Biochemist: Our nanobody covers a helix, a strand and nearby loops on PurS, a subunit of phosphoribosylformylglycinamidine synthase from Synechococcus.

The target sequence is: MPRYQARVLVNLRPSVLDPAGEATRAAAARLGVDGVTRLRIGKAVELELEAPDEAEARRRLELLSDRLLANPVIENWSLELQES

The starting binder is: AVQLQASGGGFVQPGGSLRLSCAASGFTFSDYVMGWFRQAPGKEREFVSAIRWSGGDAYYADSVKGRFTISRDNSKNTVYLQMNSLRAEDTATYYCAASGNGNIKYFEEEDVKYWGQGTQVTVSS

Here is the predicted structure of the unmutated complex.
Amino acid sequence: MPRYQARVLVNLRPSVLDPAGEATRAAAARLGVDGVTRLRIGKAVELELEAPDEAEARRRLELLSDRLLANPVIENWSLELQES
Amino acid sequence: AVQLQASGGGFVQPGGSLRLSCAASGFTFSDYVMGWFRQAPGKEREFVSAIRWSGGDAYYADSVKGRFTISRDNSKNTVYLQMNSLRAEDTATYYCAASGNGNIKYFEEEDVKYWGQGTQVTVSS
């Protein structure tokens, strides 16, 4: 059965406040790293799955991402998929 | 070169139907969420509908729910919008759009990577 490697990037929607990102941006300025005008923190979820083809792999990853990996009320997500 | 070629617009009487098509080339169609936006003269462009690659999850603006159906055919790199029970307020230029964002409930213009040129839909007596 074909194997796939996937990366699901989960980030807060732009309209959602990110207190951790703002705190990190402020800390960067205190370290002397100037010019960071916007900083947002997200998650990268890396996984492997076996599926009969890319279409089925993608369908399963869409379900997983929408129902488990992201909270769709406050988070966006994107998917990278590659056959191993 | 990336192209999103929308077609199927035209003049129709209220209560009529049209089917829009949007053919994609120059990118991997299966990697994108596809959607439709529309813009009436003098108004902001607004979201109409979006569909994930799987074809099982589709979302609609409240104004078109129950009347419009989005679908896609990945073998033809094409997304469709079936528009039934058309009303005068549906008159607009309809644009197809491609995005990498899987959260289609909050599908925003800033998430769109590729835009089509649009097709005109006019609903009048």

Structural biologist: Every structure and binding outcome we discuss is a computed prediction, with no assay behind it. Numbering runs sequentially along each chain, not by an antibody scheme. Each trial is compared with the parent, the best design so far.

Biochemist: With Tyr106Asp in CDR3, would the binder hold on more firmly?

Structural biologist: No, it is predicted to hold less firmly, so the parent stays. Tyr106 rests against the target's Arg13 and Val73, while the variant cannot be placed reliably. Aspartate might attract arginine, but probably cannot replace the ring's broad surface.

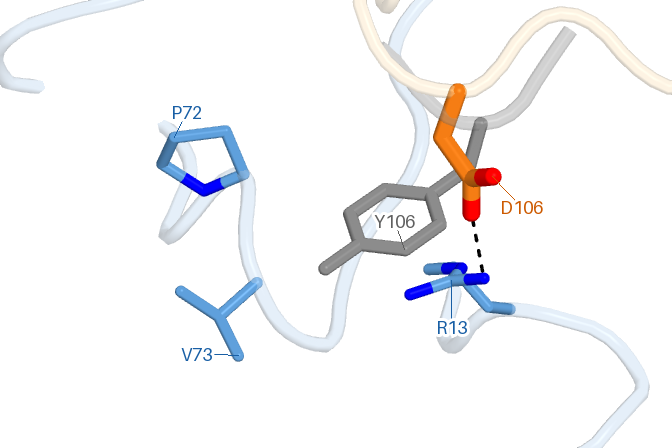
Tyr106Asp, with the old side chain gray, the new one orange, and target residues Arg13, Pro72 and Val73 blue. Here and below, any dashes link polar atoms that lie close in one sampled model; the discussion ignores those that don't recur across predictions.

Biochemist: What consequence does Asn103Trp in CDR3 have?

Structural biologist: Predicted binding becomes much weaker, and the mutation is dropped. Asn103 hydrogen-bonds to the target's Asn76 and the backbone of Pro72 and Glu75. The variant's position is uncertain, but a bulky indole seems unlikely to reproduce the small amide's bonds.

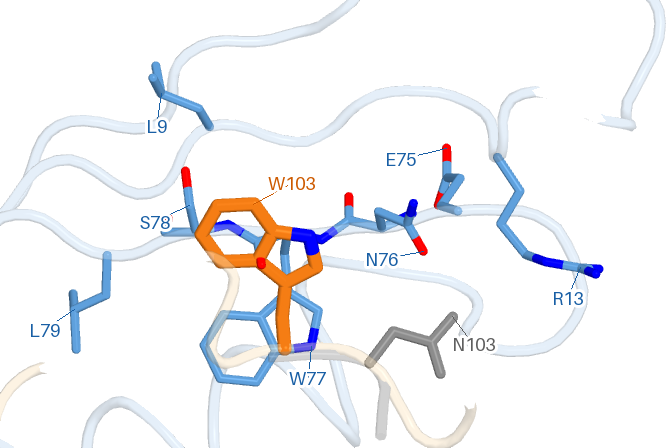
Asn103Trp laid onto the parent's pose, near target Glu75, Asn76 and Trp77.

Biochemist: Suppose CDR3 carried Gly100Gln. Would this be a poorer binder?

Structural biologist: No, it is predicted to be about as good, and the parent stays. Glycine and glutamine both only graze Trp77 and Ser78 on the target's strand.

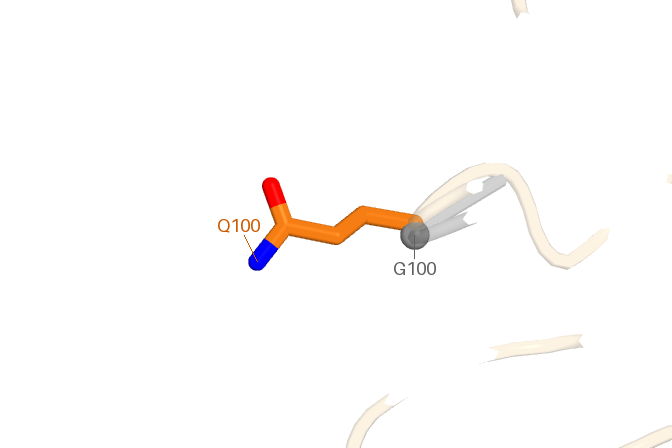
Gly100Gln, with no target residue close enough to be drawn.

Biochemist: Is binding preserved with Gly100Asp and Gly102Ala together?

Structural biologist: No, predicted binding falls sharply, and neither is kept. Gly102 makes a backbone-to-backbone hydrogen bond with the target's Trp77, an approach that may leave no room for a methyl group. The variant has no dependable placement, however, and the aspartate could also be responsible.

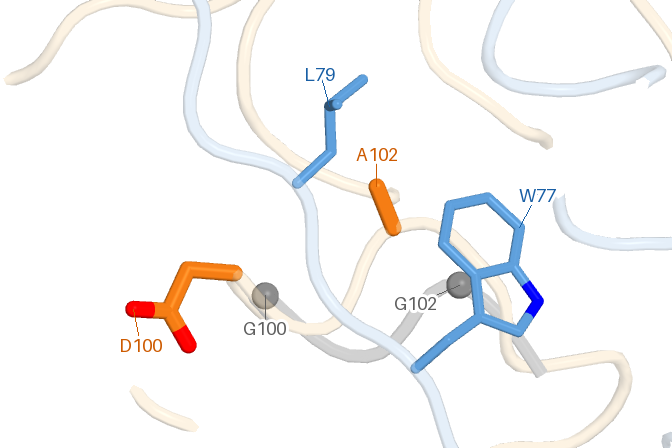
Gly100Asp and Gly102Ala laid onto the parent's pose, beside target Trp77 and Leu79.

Biochemist: Which way does binding move with Ser30Val in CDR1, Tyr59Asn in CDR2 and Asn101Tyr in CDR3?

Structural biologist: Upward in the prediction, making this the parent. Position 101 gives up a hydrogen bond to the target's Asn76 and lays a ring against Asn76 and Ser78. Position 30 still just brushes target Arg58, and 59 makes no steady contact. The binder's Gly102 and Asn103 gain backbone hydrogen bonds to Asn76, Asn103 loses its side-chain bond there, and Glu108 meets target Arg13. No single mutation can take the credit.

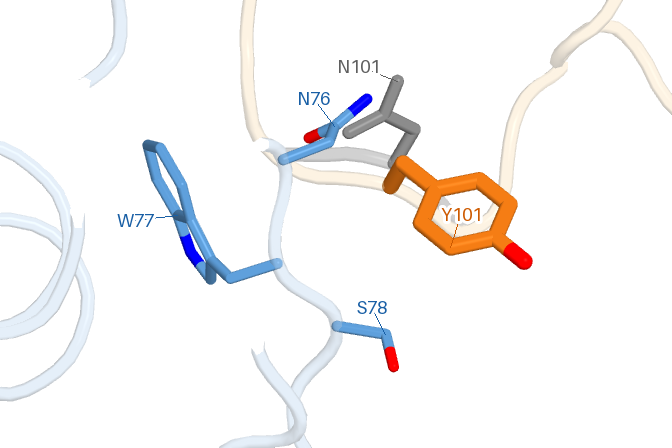
Asn101Tyr beside target Asn76, Trp77 and Ser78.

Biochemist: True or false: with Trp53Phe and Ser54Tyr in CDR2, plus Gly102Thr, binding falls short of the parent's.

Structural biologist: True, by a wide predicted margin, so all are dropped. In the parent, Trp53 leans on the target helix at Arg58 and Glu62, Ser54 hydrogen-bonds to Glu62, and Gly102 bonds to the strand. No convincing arrangement emerges for the variant. Enlarging two small residues may crowd the interface, but the effects cannot be separated.

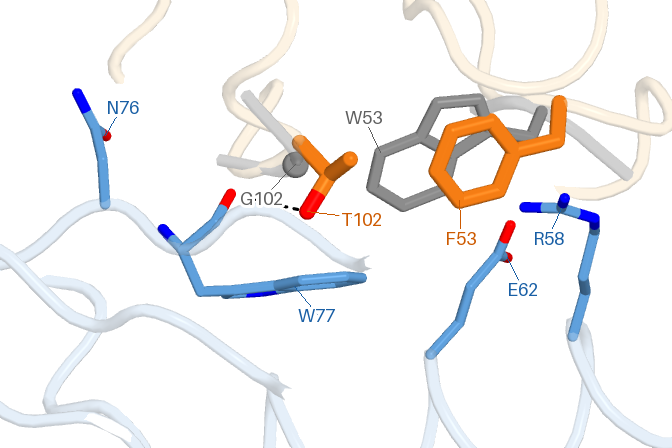
Trp53Phe and Gly102Thr with target Arg58, Glu62, Asn76 and Trp77.

Biochemist: Would Val30Ser give a firmer hold?

Structural biologist: No, the predicted hold is about the same, and valine stays. Either residue only skims the target's Arg58, suggesting that Ser30Val contributes little to the earlier gain.

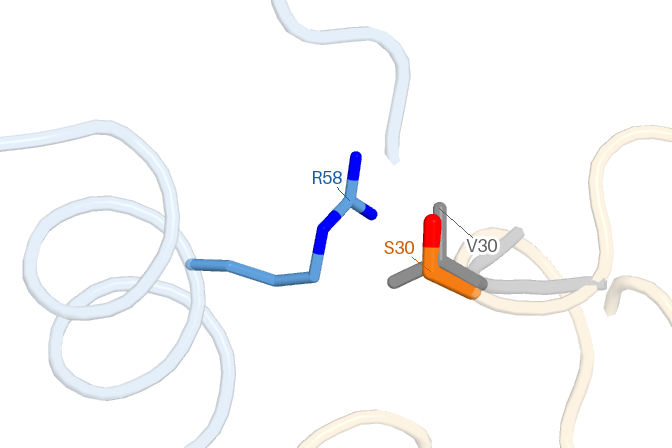
Val30Ser beside target Arg58.

Biochemist: What does Gly100Arg do to binding?

Structural biologist: Predicted binding is essentially unchanged, so glycine stays. Arginine extends the faint contact with the target's Trp77 and Ser78 to Leu79, while the binder's Trp53 loses its packing against target Glu62.

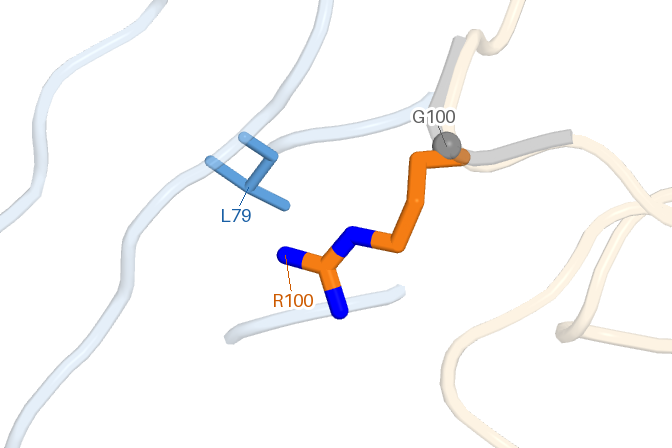
Gly100Arg beside target Leu79.

Biochemist: Suppose Asn103Ser were present. Would the binder be poorer?

Structural biologist: Yes, far poorer in the prediction, and the parent stands. The variant cannot be positioned with confidence. Serine is polar but probably too short to bridge the target backbone at Pro72 and Glu75 as asparagine does, so bulk is not the only concern here.

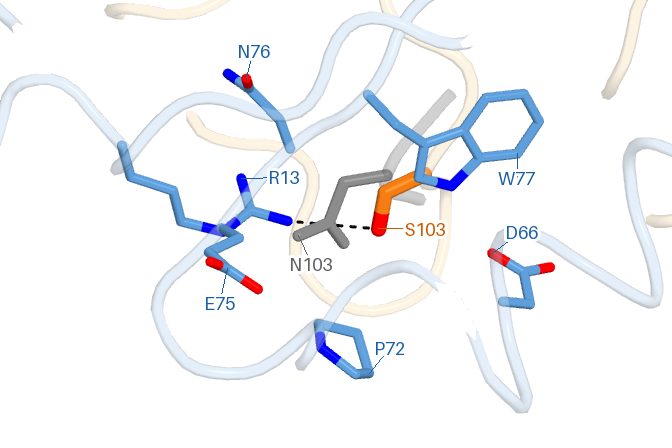
Asn103Ser with target Pro72, Glu75 and Asn76.

Biochemist: Is binding preserved with Asn103His, Lys105Arg and Asp111Tyr, all in CDR3?

Structural biologist: No, computed binding is greatly reduced, and none is kept. Besides Asn103's bonds, the parent has Asp111 touching the target's Pro14 and hydrogen-bonding to Asn76, while Lys105 scarcely reaches target Val73. The new contacts are uncertain. Losing Asn103 could be enough, though the other mutations may contribute.

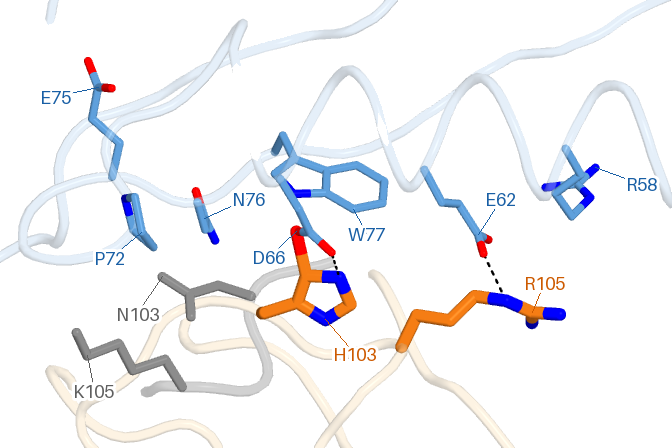
Asn103His and Lys105Arg with target Asp66, Pro72, Glu75 and Asn76.

Biochemist: Which direction does binding take with Trp53Tyr?

Structural biologist: Upward, by prediction, and this becomes the parent. Tyrosine keeps the contacts with the target's Arg58 and Glu62 and adds Trp77, while the binder's Lys105 settles against target Pro72. The smaller ring may fit better between helix and strand.

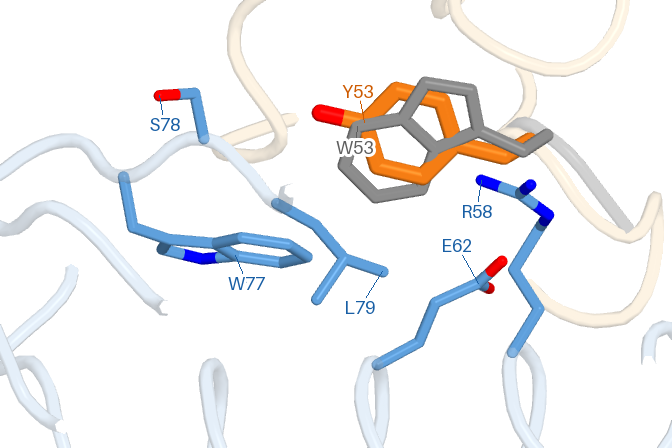
Trp53Tyr with target Arg58, Glu62 and Trp77.

Biochemist: True or false: adding Gly100Arg to this parent makes it bind less well.

Structural biologist: False; it is predicted to bind better, and arginine is carried forward. Again it merely adds Leu79 to glycine's glancing contacts with target Trp77 and Ser78. Elsewhere, the binder's Ser54 meets target Arg59, and its Asp57 nears the like-charged target Glu62. These contacts do not readily explain the gain, but the mutation's effect appears to depend on having Tyr53.

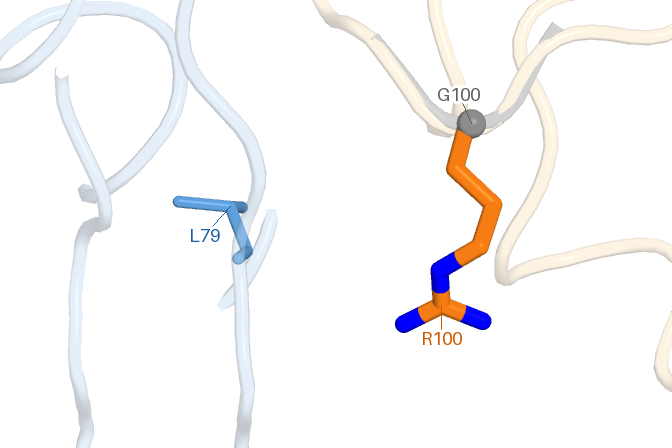
Gly100Arg near target Leu79.

Biochemist: With Tyr101Asn and Lys105Tyr, would the hold be firmer?

Structural biologist: Yes, the modelled hold is firmer, and both enter the parent. Asn101 gives up the ring's contact with target Ser78 and regains its hydrogen bond to Asn76. Tyr105 only grazes target Asp66 and Pro72, whereas lysine rests on Pro72. The backbones of the binder's Val30 and Tyr53 now bond to target Arg58 and Glu62 respectively, and Tyr53's hydroxyl bonds to the backbone of target Leu79. Against that, Asn76 loses bonds to the binder's Asp111 and the backbones of Gly102 and Asn103. Neither mutation's share is isolated.

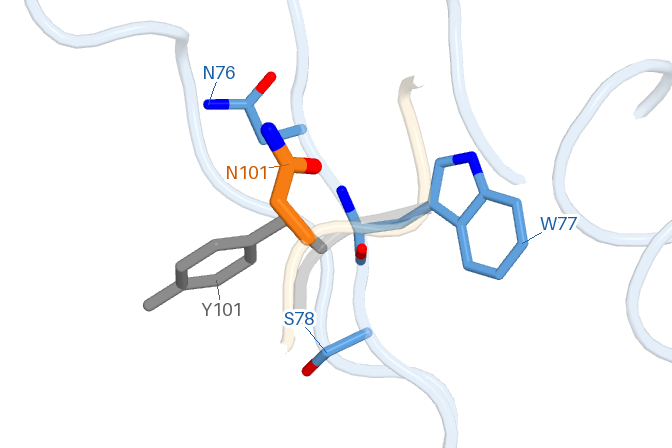
Tyr101Asn beside target Asn76, Trp77 and Ser78.

Biochemist: What follows from Arg100His with Asn103Phe?

Structural biologist: Much weaker predicted binding, so the parent stays. In this parent, Arg100 hydrogen-bonds to the target's Leu79 backbone. The variant has no trustworthy placement, but histidine may not reach that far, and phenylalanine's ring cannot make Asn103's hydrogen bonds. Either could matter.

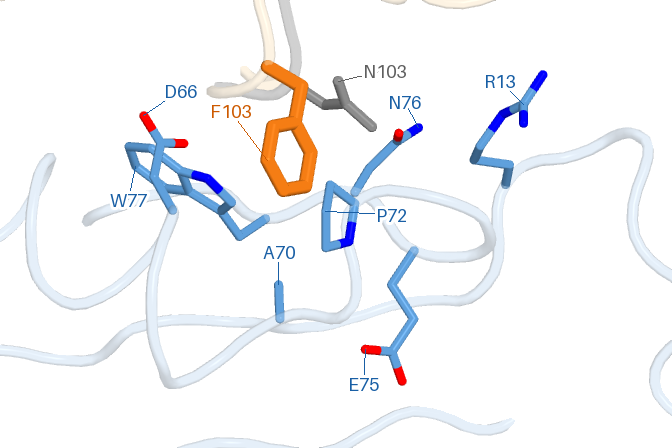
Asn103Phe with target Pro72, Glu75 and Asn76.

Biochemist: Suppose Tyr53Trp were present. Would binding suffer?

Structural biologist: Yes, severely in the prediction, and tyrosine stays. Tryptophan still lies against the target's Arg58 and Trp77, but loses both packing and hydrogen bonds with Glu62 and Leu79. The binder's Val30 also stops packing against Arg58. Tyrosine's added bonds in this parent may explain why the loss exceeds the earlier gain.

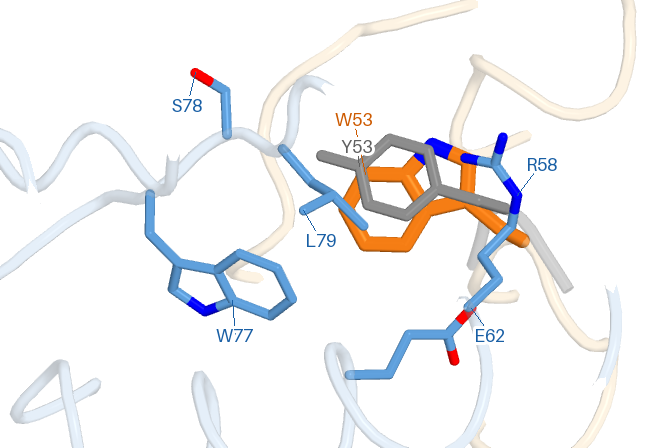
Tyr53Trp with target Arg58, Glu62, Trp77 and Leu79.

Biochemist: Is binding preserved in the Asn103Tyr variant?

Structural biologist: No, it is predicted to drop steeply, and asparagine stays. The ring contacts the target's Arg13 and Pro72 but makes none of the hydrogen bonds to Pro72, Glu75 or Asn76. The binder's Arg52, Tyr53 and Asn101 also lose interactions with target Trp77, Arg58 and Asn76 respectively, suggesting a disturbance across the interface.

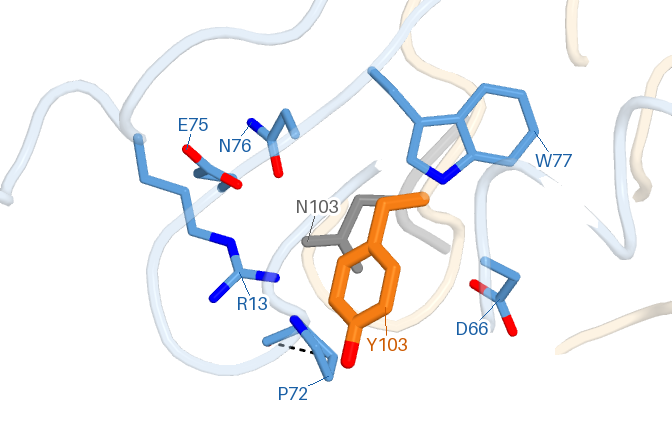
Asn103Tyr with target Arg13, Pro72, Glu75 and Asn76.

Biochemist: Which design is best overall?

Structural biologist: The current parent, carrying Ser30Val, Trp53Tyr, Tyr59Asn, Gly100Arg and Lys105Tyr. It is predicted to bind far better than the start, with a confidently modelled interface.

Its sequence is: AVQLQASGGGFVQPGGSLRLSCAASGFTFVDYVMGWFRQAPGKEREFVSAIRYSGGDANYADSVKGRFTISRDNSKNTVYLQMNSLRAEDTATYYCAASRNGNIYYFEEEDVKYWGQGTQVTVSS

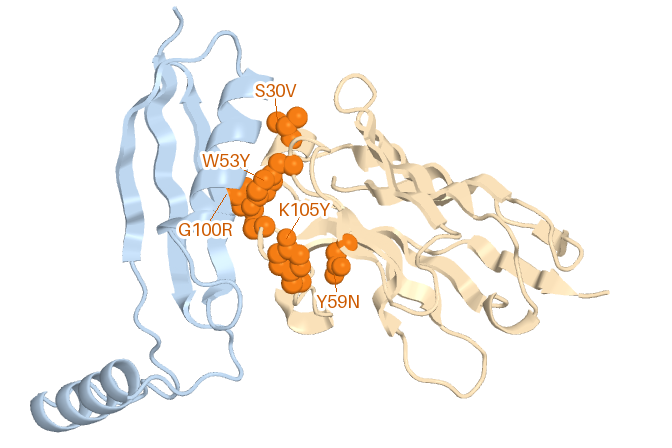
The final complex, with the target pale blue, the binder pale orange and side chains that differ from the start as orange spheres.

Biochemist: What does this target want from a binder?

Structural biologist: Along the target's strand and adjoining loop, the predictions favor compact hydrogen-bonding residues: Asn103 above all, with Gly102 and Asn101 beside it. Between strand and helix they favor tyrosine over tryptophan at 53, and with that tyrosine, arginine at 100. On the helix, the binder's Asp31 and Arg52 form salt bridges with Arg58 and Asp66, though neither is varied, and its Ser54 bonds to Glu62. Tyr106 supplies an aromatic face for target Arg13 and Val73.

The predictions argue against replacing Asn103 with either a ring or the shorter serine, and against aspartate at 106. Enlarging Gly102 or Ser54 also looks risky, although that evidence comes only from combined mutations.